# Shaping a nanobody against ribonuclease VapC

Our target is a VapC ribonuclease from Acidobacteriota.

Target sequence: MSVGRKPSVSSPVVLDTSAIVALLDEEPGADLVRSVIFNAAISAVTLAEAYSILSKRGQDGIAALSEIRFAIEHVIPFTEDQAETAGALRGPTKHAGLSLGDRACIALAIALGVELYTADRIWATLNLPCTIKLIR

The site combines helices, a strand edge and nearby loops. We approach it with a 120-residue nanobody.

Starting nanobody: QVQLQESGGGLVQPGGSLRLSCAASGSISRFNSLGWYRQDPGKGRELVALITREGRALYAGSVKGRFTISRDNAKNTVYLEMSSLKPEDTAVYYCNARRANRSLPIEQFWGQGTQVTVSS

The predicted pose of the binder on its target:
């Protein structure tokens, strides 16, 4: 009964693009993302990246993202203050190849003080000033 | 540099309501986020609610629907309206503010805390 229930997350979290794609594609980690999506925030930049990736899949990809868009409670604007943080992140993350979009996502998590969920293991190695939660 | 002072805590019966206030010594309009955390003895602080610069409120799942965070930039004050209080809401509540700068890590400011006790 209580054994085997999915973990609940009490705090809001930030999802990156890889976590969103993992949910849509039923990749390993999808169940964890599903368990938190109704209390998740994403950067508007992350949403743009997700639509860009899924637009390459035609109408099916866009429709799938649109359906889960209503589950994602918070889409947060990318602000000037977040842009300063994203800029400051370039040096510490350049060797790992993190894009501006990746740094915008990280900047949001830093600004809110919440955990960032990702499938990208290299993010956990970067000593970022936010807590990285690997979904798989 | 910026000082935060909480008020409004106290003893209340289950099902009761309280309003917490956090007065800042300076402008709160530039903070990326303002929020409330709570801490039980022997545990770490947990996020209860935060409000973004744009006014979007995010809540811990355990308080959604019962608590409301708001900000008044003109008064440099953040509020937490708490209703339908439960014994598990008993904690010291801390106000927090986060402000970006050009260096990492970003600036954080904390208040001294206010006790909320929910007991019959």
């Amino acid at each position: 009964m209580s054994v085997g229930r999915k973990p609940s997350v009490s705090s809001p979290v930030v999802l990156d693009t890889s976590a969103i794609v993992a949910l849509l594609d039923e990749e390993p980690g999808a169940d964890l993302v599903r368990s938190v999506i109704f209390n998740a925030a994403i950067s508007a930049v992350t949403l743009a990246e997700a639509y860009s990736i899924l637009s390459k899949r035609g109408q099916d990809g866009i429709a799938a993202l649109s359906e889960i868009r209503f589950a994602i409670e918070h889409v947060i604007p990318f602000t000037e203050d977040q842009a300063e943080t994203a800029g400051a992140l370039r040096g510490p993350t350049k060797h790992a190849g993190l894009s501006l979009g990746d740094r915008a996502c990280i900047a949001l998590a830093i600004a809110l003080g919440v955990e960032l969920y990702t499938a990208d293991r290299i993010w956990a190695t970067l000593n970022l000033p936010c807590t990285i939660k690997l979904i798989r | 540099q910026v000082q935060l002072q909480e008020s409004g805590g106290g003893l209340v019966q289950p099902g009761g309501s309280l309003r917490l206030s956090c007065a800042a010594s300076g402008s709160i309009s530039r903070f990326n986020s303002l929020g409330w955390y709570r801490q039980d003895p022997g545990k770490g602080r947990e996020l209860v609610a935060l409000i973004t610069r744009e006014g979007r409120a995010l809540y811990a799942g355990s308080v959604k629907g019962r608590f409301t965070i708001s900000r008044d930039n003109a008064k440099n004050t953040v509020y937490l309206e708490m209703s339908s209080l439960k014994p598990e809401d008993t904690a010291v509540y801390y106000c927090n503010a986060r402000r970006a700068n050009r260096s990492l890590p970003i600036e954080q400011f904390w208040g001294q805390g206010t006790q909320v006790t929910v007991s019959s």

Residues are numbered sequentially along each chain, without an antibody numbering scheme. At the outset, the binder's CDR1 touches target A111, its CDR2 reaches P12, N39, H74, D81 and L112, and its CDR3 lies against D81, A88, L89, I110 and G113. Framework residues add contacts around target S10, P12, F38, N39 and E73.

Every structure and outcome here is a computed prediction, untested by experiment. Each design is made from the running best and compared with it.

## 1. R98W and L104I

We begin in CDR3 with R98W and L104I, a pair predicted to be very damaging. Binder R98 originally rests against target G113, and binder L104 against A88 and L89. The variant cannot be placed reliably, so we cannot tell which change is responsible. We keep the starting design.

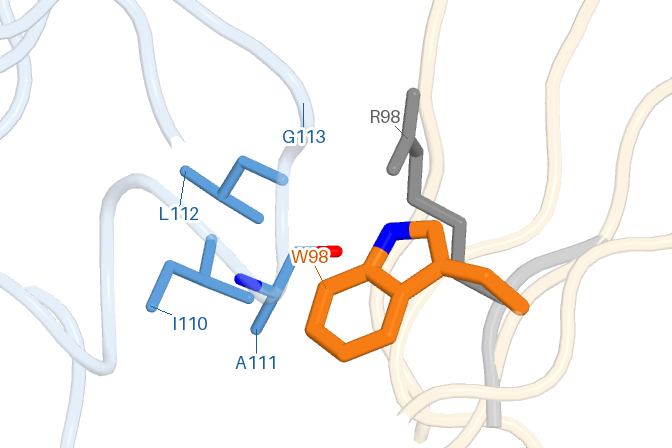
R98W near target I110 to G113, overlaid on the earlier design's pose, with the old side chain gray, the new one orange and target residues blue. Only one of the repeated predictions is pictured each time, with dashes for its possible hydrogen bonds; some don't hold up in repeat predictions, and the text doesn't count them.

## 2. R56I

R56I, in CDR2, is predicted to improve binding greatly. The arginine only grazes target V75 and I76, whereas isoleucine settles against H74 and I76, and binder A57 gains a backbone hydrogen bond to H74. A compact, strand-friendly hydrophobic residue probably helps the loop lie along the target's strand. This becomes the running best.

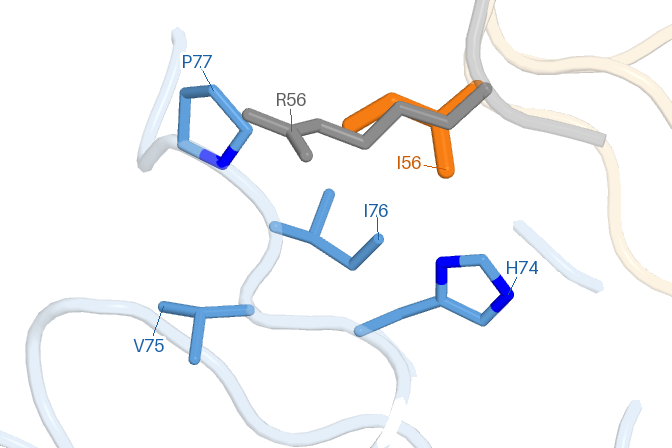
R56I beside target H74, V75, I76 and P77.

## 3. R98F

The calculation strongly disfavors R98F. In the running best, this CDR3 arginine touches target G113 and also hydrogen bonds to the backbone of I110. Phenylalanine has no side-chain donor to offer, which may be why no dependable complex emerges.

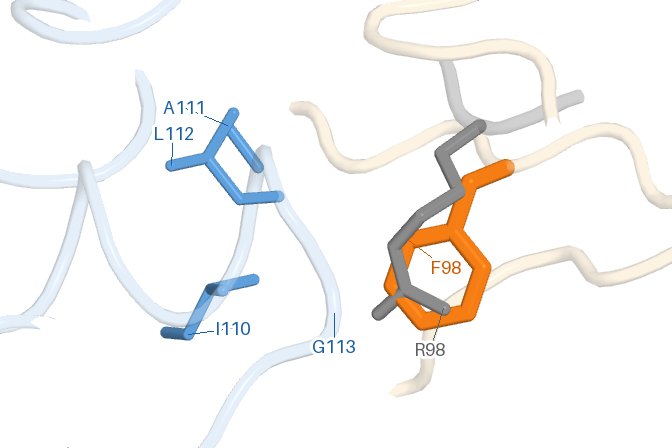
R98F with target I110, A111, L112 and G113.

## 4. S33V

In CDR1, S33V is predicted to be tolerated, with no clear gain. Valine gives up serine's hydrogen bond to the target A111 backbone but stays against L112. Binder L58 also reaches L112, while binder R98 loses G113 and L104 loses P129. The gains and losses appear to balance, and we keep serine.

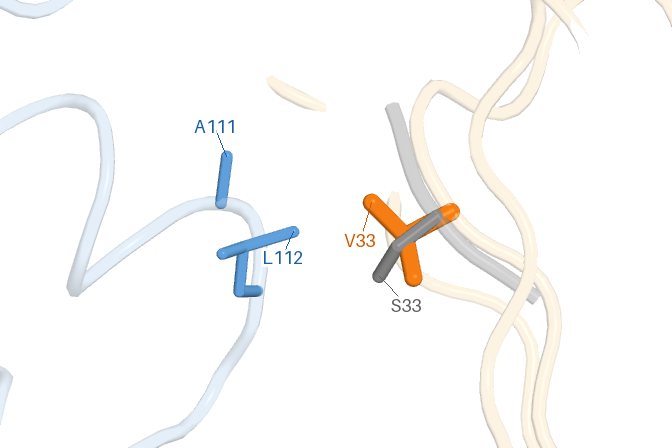
S33V next to target A111 and L112.

## 5. R53L and L58F

Together, the CDR2 changes R53L and L58F are predicted to impair binding. Binder position 53 loses its salt bridge to target D81, although binder N32 now hydrogen bonds there. F58 keeps leucine's contacts with target P12 and H74 and adds A41 and I76, while binder S33 loses its bond to A111. The lost polar contacts may outweigh the extra packing, but neither change is tested alone.

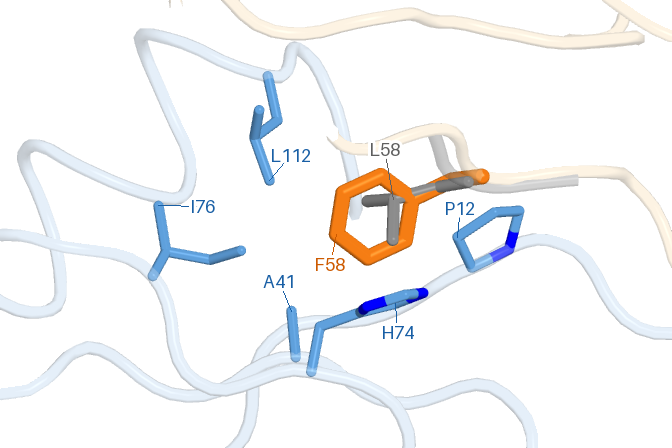
L58F among target P12, A41, H74, I76 and L112.

## 6. E54I and L104F

Next come E54I in CDR2 and L104F in CDR3, which the calculation strongly disfavors. Binder E54 only brushes target P77 and T79, while L104 fits against A88, L89 and P129. The variant has no trustworthy placement. A rigid ring may fit that patch poorly, though we cannot rule out the other change.

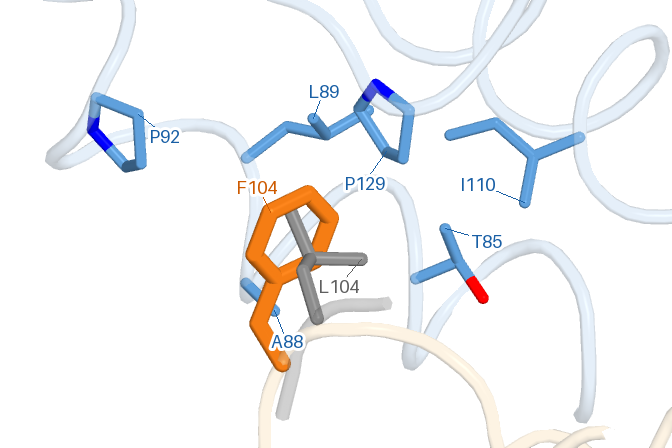
L104F with target T85, A88, L89, P92, I110 and P129.

## 7. Y59N

Y59N, in CDR2, is predicted to leave binding about the same. The tyrosine's backbone hydrogen bond to target N39 gives way to faint contact with S10, P12 and N39. The aromatic ring seems dispensable, but with nothing gained, tyrosine stays.

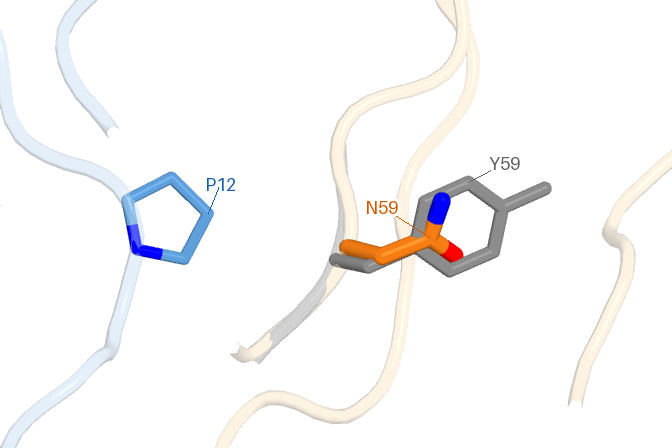
Y59N near target P12.

## 8. N32T and L58T

Combining N32T in CDR1 with L58T in CDR2 is predicted to be highly damaging. Binder T32 keeps asparagine's contact with target A111 and adds D81. Binder T58 still touches target P12 but loses H74. The shorter, more polar side chain at 58 is the likelier cause.

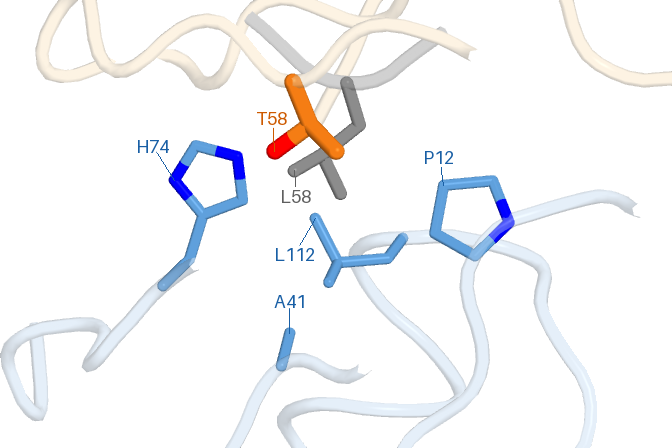
L58T with target P12, A41, H74 and L112.

## 9. I56L and L58H

I56L with L58H is predicted to impair binding severely. In the running best, these CDR2 residues share target H74, with I56 also touching I76 and L58 touching P12. Reshaping one and making the other polar may disrupt that shared patch, but the complex is too uncertain to show how.

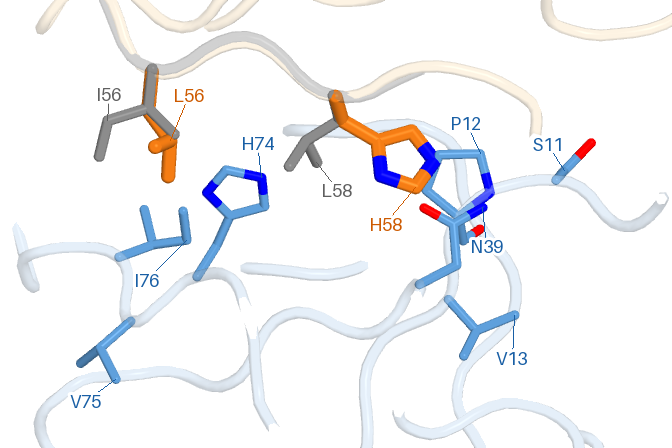
L58H and I56L, overlaid on the earlier design's pose, near target S11, P12, V13, N39 and H74 to I76.

## 10. L58I

L58I alone is strongly disfavored by the calculation. Isoleucine touches target P12 and H74 just as leucine does, yet binder Y59 loses its backbone hydrogen bond to N39. That loss hardly explains the result, since design 7 tolerates it. These side chains are isomers, so shape is the natural suspect: isoleucine branches right beside the backbone, at the beta carbon.

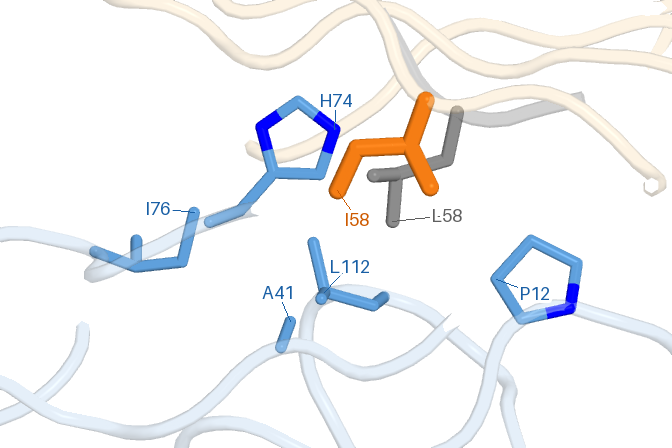
L58I among target P12, A41, H74, I76 and L112.

## 11. R98H and A100K

Back in CDR3, R98H with A100K is predicted to be very damaging. Binder H98 still touches target G113 but lacks arginine's bond to I110. Binder position 100 moves from target D81 to E84 and T85, forming a salt bridge with E84. Meanwhile, binder I56 and A57 both lose target H74. The new charge pair apparently cannot cover these losses.

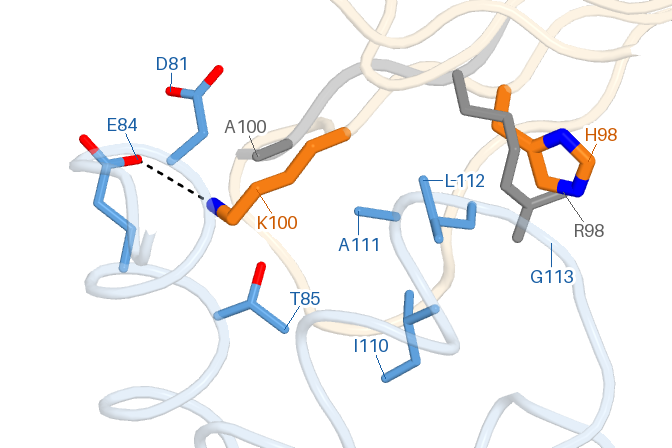
R98H and A100K with target D81, E84, T85 and I110 to G113.

## 12. L58V

The calculation comes out heavily against L58V. Where leucine spans target P12 and H74, valine yields no reliable complex. It is both shorter and beta-branched, which supports the idea that hydrophobicity alone is insufficient here.

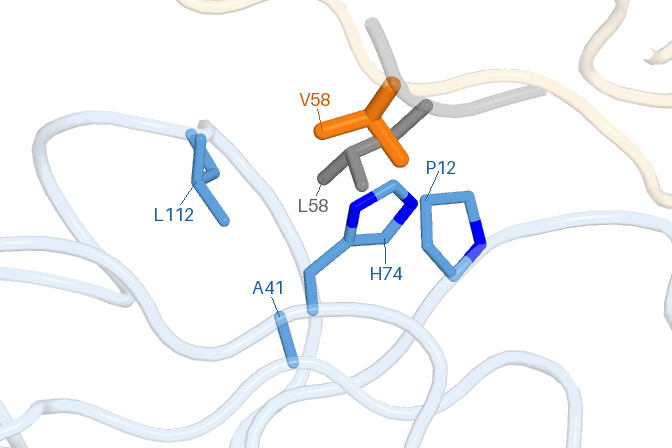
L58V with target P12, A41, H74 and L112.

## 13. L58T and Y59K

Now we pair L58T with Y59K, and binding is predicted to be greatly impaired. The original residues contact target P12 and H74, and N39, respectively, but the variant's placement is uncertain. Threonine at 58 again accompanies a poor result, though lysine may contribute.

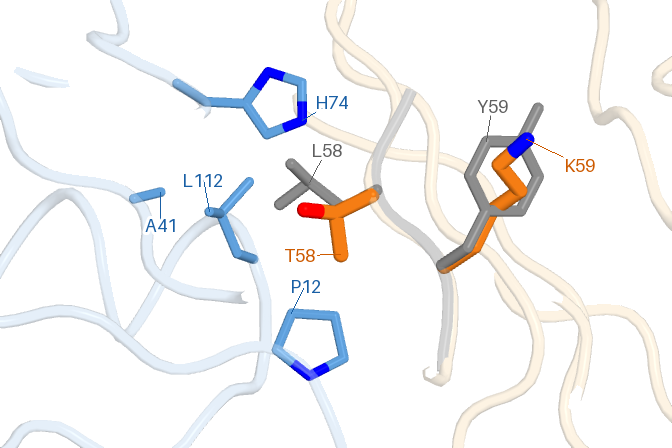
L58T and Y59K, overlaid on the earlier design's pose, near target P12, A41, H74 and L112.

## 14. P105Y

P105Y, in CDR3, is predicted to be tolerated without benefit. Proline skims target P129, and tyrosine finds no lasting partner. Other contacts shuffle: binder I106 trades target I110 for P129, N32 bonds to D81, and S33 and L104 lose L112 and P129, respectively. Position 105 seems peripheral, and we retain proline.

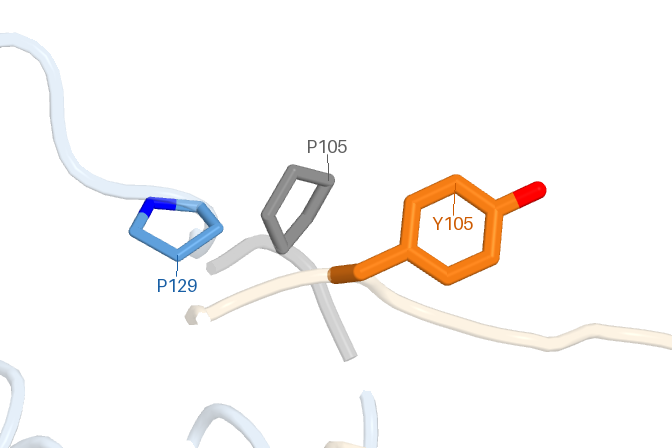
P105Y near target P129.

## 15. A57S and R98N

A57S in CDR2 with R98N in CDR3 is strongly disfavored by the calculation. Binder S57 preserves the backbone bond to target H74. Binder N98 loses target I110 and G113 and only grazes A111 and L112, while binder S33 slips off L112. Asparagine can donate hydrogen bonds, so its shorter reach is a plausible problem.

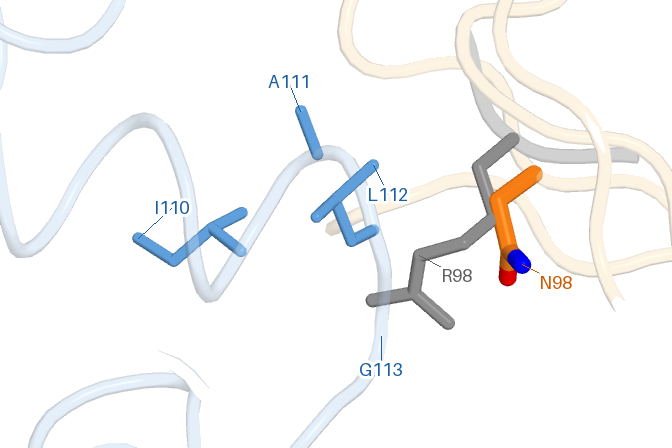
R98N with target I110, A111, L112 and G113.

## 16. N32T and L58M

N32T together with L58M is predicted to be advantageous. Binder T32 keeps target A111 and now both touches and hydrogen bonds to D81. Binder M58 retains target P12 and H74 and extends to A40 and A41, probably helped by its flexible, unbranched chain.

This design differs from design 8 only at 58, so methionine is clearly favored over threonine there. We cannot separate the two changes' shares of the gain over the running best, and both go forward.

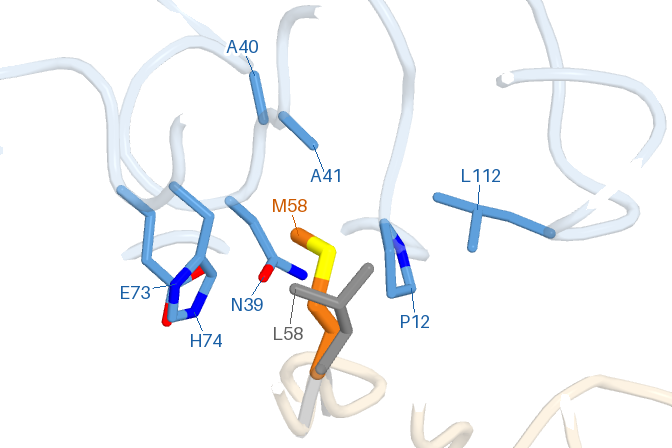
L58M among target P12, N39, A40, A41, E73, H74 and L112.

## 17. A100K

On its own, A100K in CDR3 is predicted to impair binding. Lysine touches target D81 and E84, as alanine does, but forms no salt bridge. Binder T32 loses its bond to D81 and its contact with A111, and binder E54 loses T79. Although the patch is acidic, the longer side chain seems to disturb its neighbors.

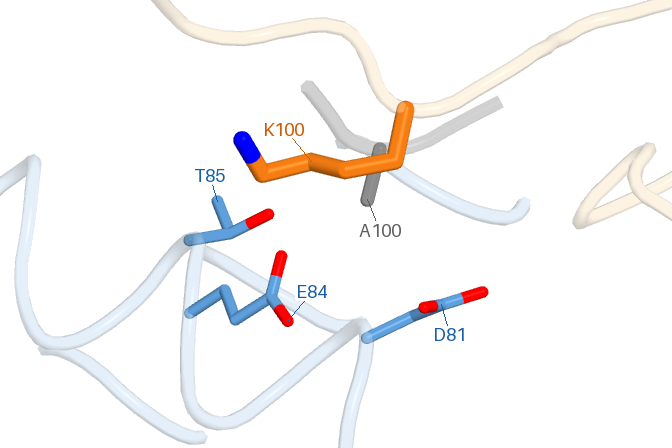
A100K beside target D81, E84 and T85.

## What this target wants

The best design overall is design 16, carrying N32T, R56I and L58M. The calculation favors it strongly over the start and models its interface with confidence.

Final nanobody: QVQLQESGGGLVQPGGSLRLSCAASGSISRFTSLGWYRQDPGKGRELVALITREGIAMYAGSVKGRFTISRDNAKNTVYLEMSSLKPEDTAVYYCNARRANRSLPIEQFWGQGTQVTVSS

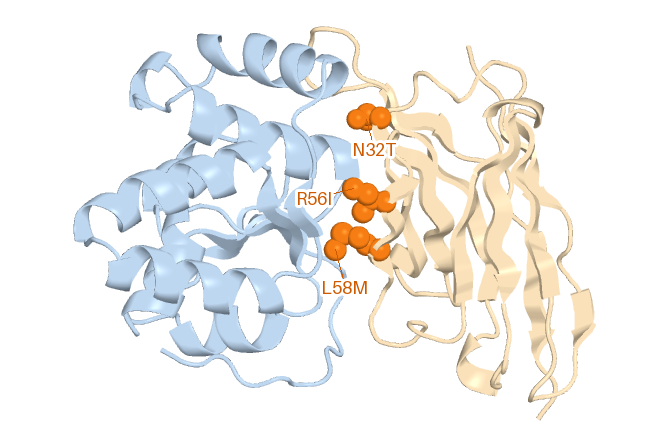
The final complex, target pale blue and binder pale orange, with side chains that differ from the start as orange spheres.

The predictions favor hydrophobic side chains of particular shapes in CDR2. Isoleucine at binder 56 covers target H74 and I76, beside the backbone bond from binder 57. At binder 58, methionine or leucine spans target P12 and H74, while beta-branched isoleucine, valine and threonine are best avoided.

They also favor arginine at binder 98, reaching the backbone of target I110. Every design replacing it fares much worse, though only phenylalanine is tested alone. Around target D81, the preferred arrangement has binder T32 hydrogen bonding, R53 forming a salt bridge and a small alanine, rather than lysine, at 100.

Leucine at binder 104, against target A88 and L89, is worth retaining, although that evidence comes only from paired changes. Binder positions 33, 59 and 105 each tolerate a substitution without predicted gain, and the framework contacts remain untested.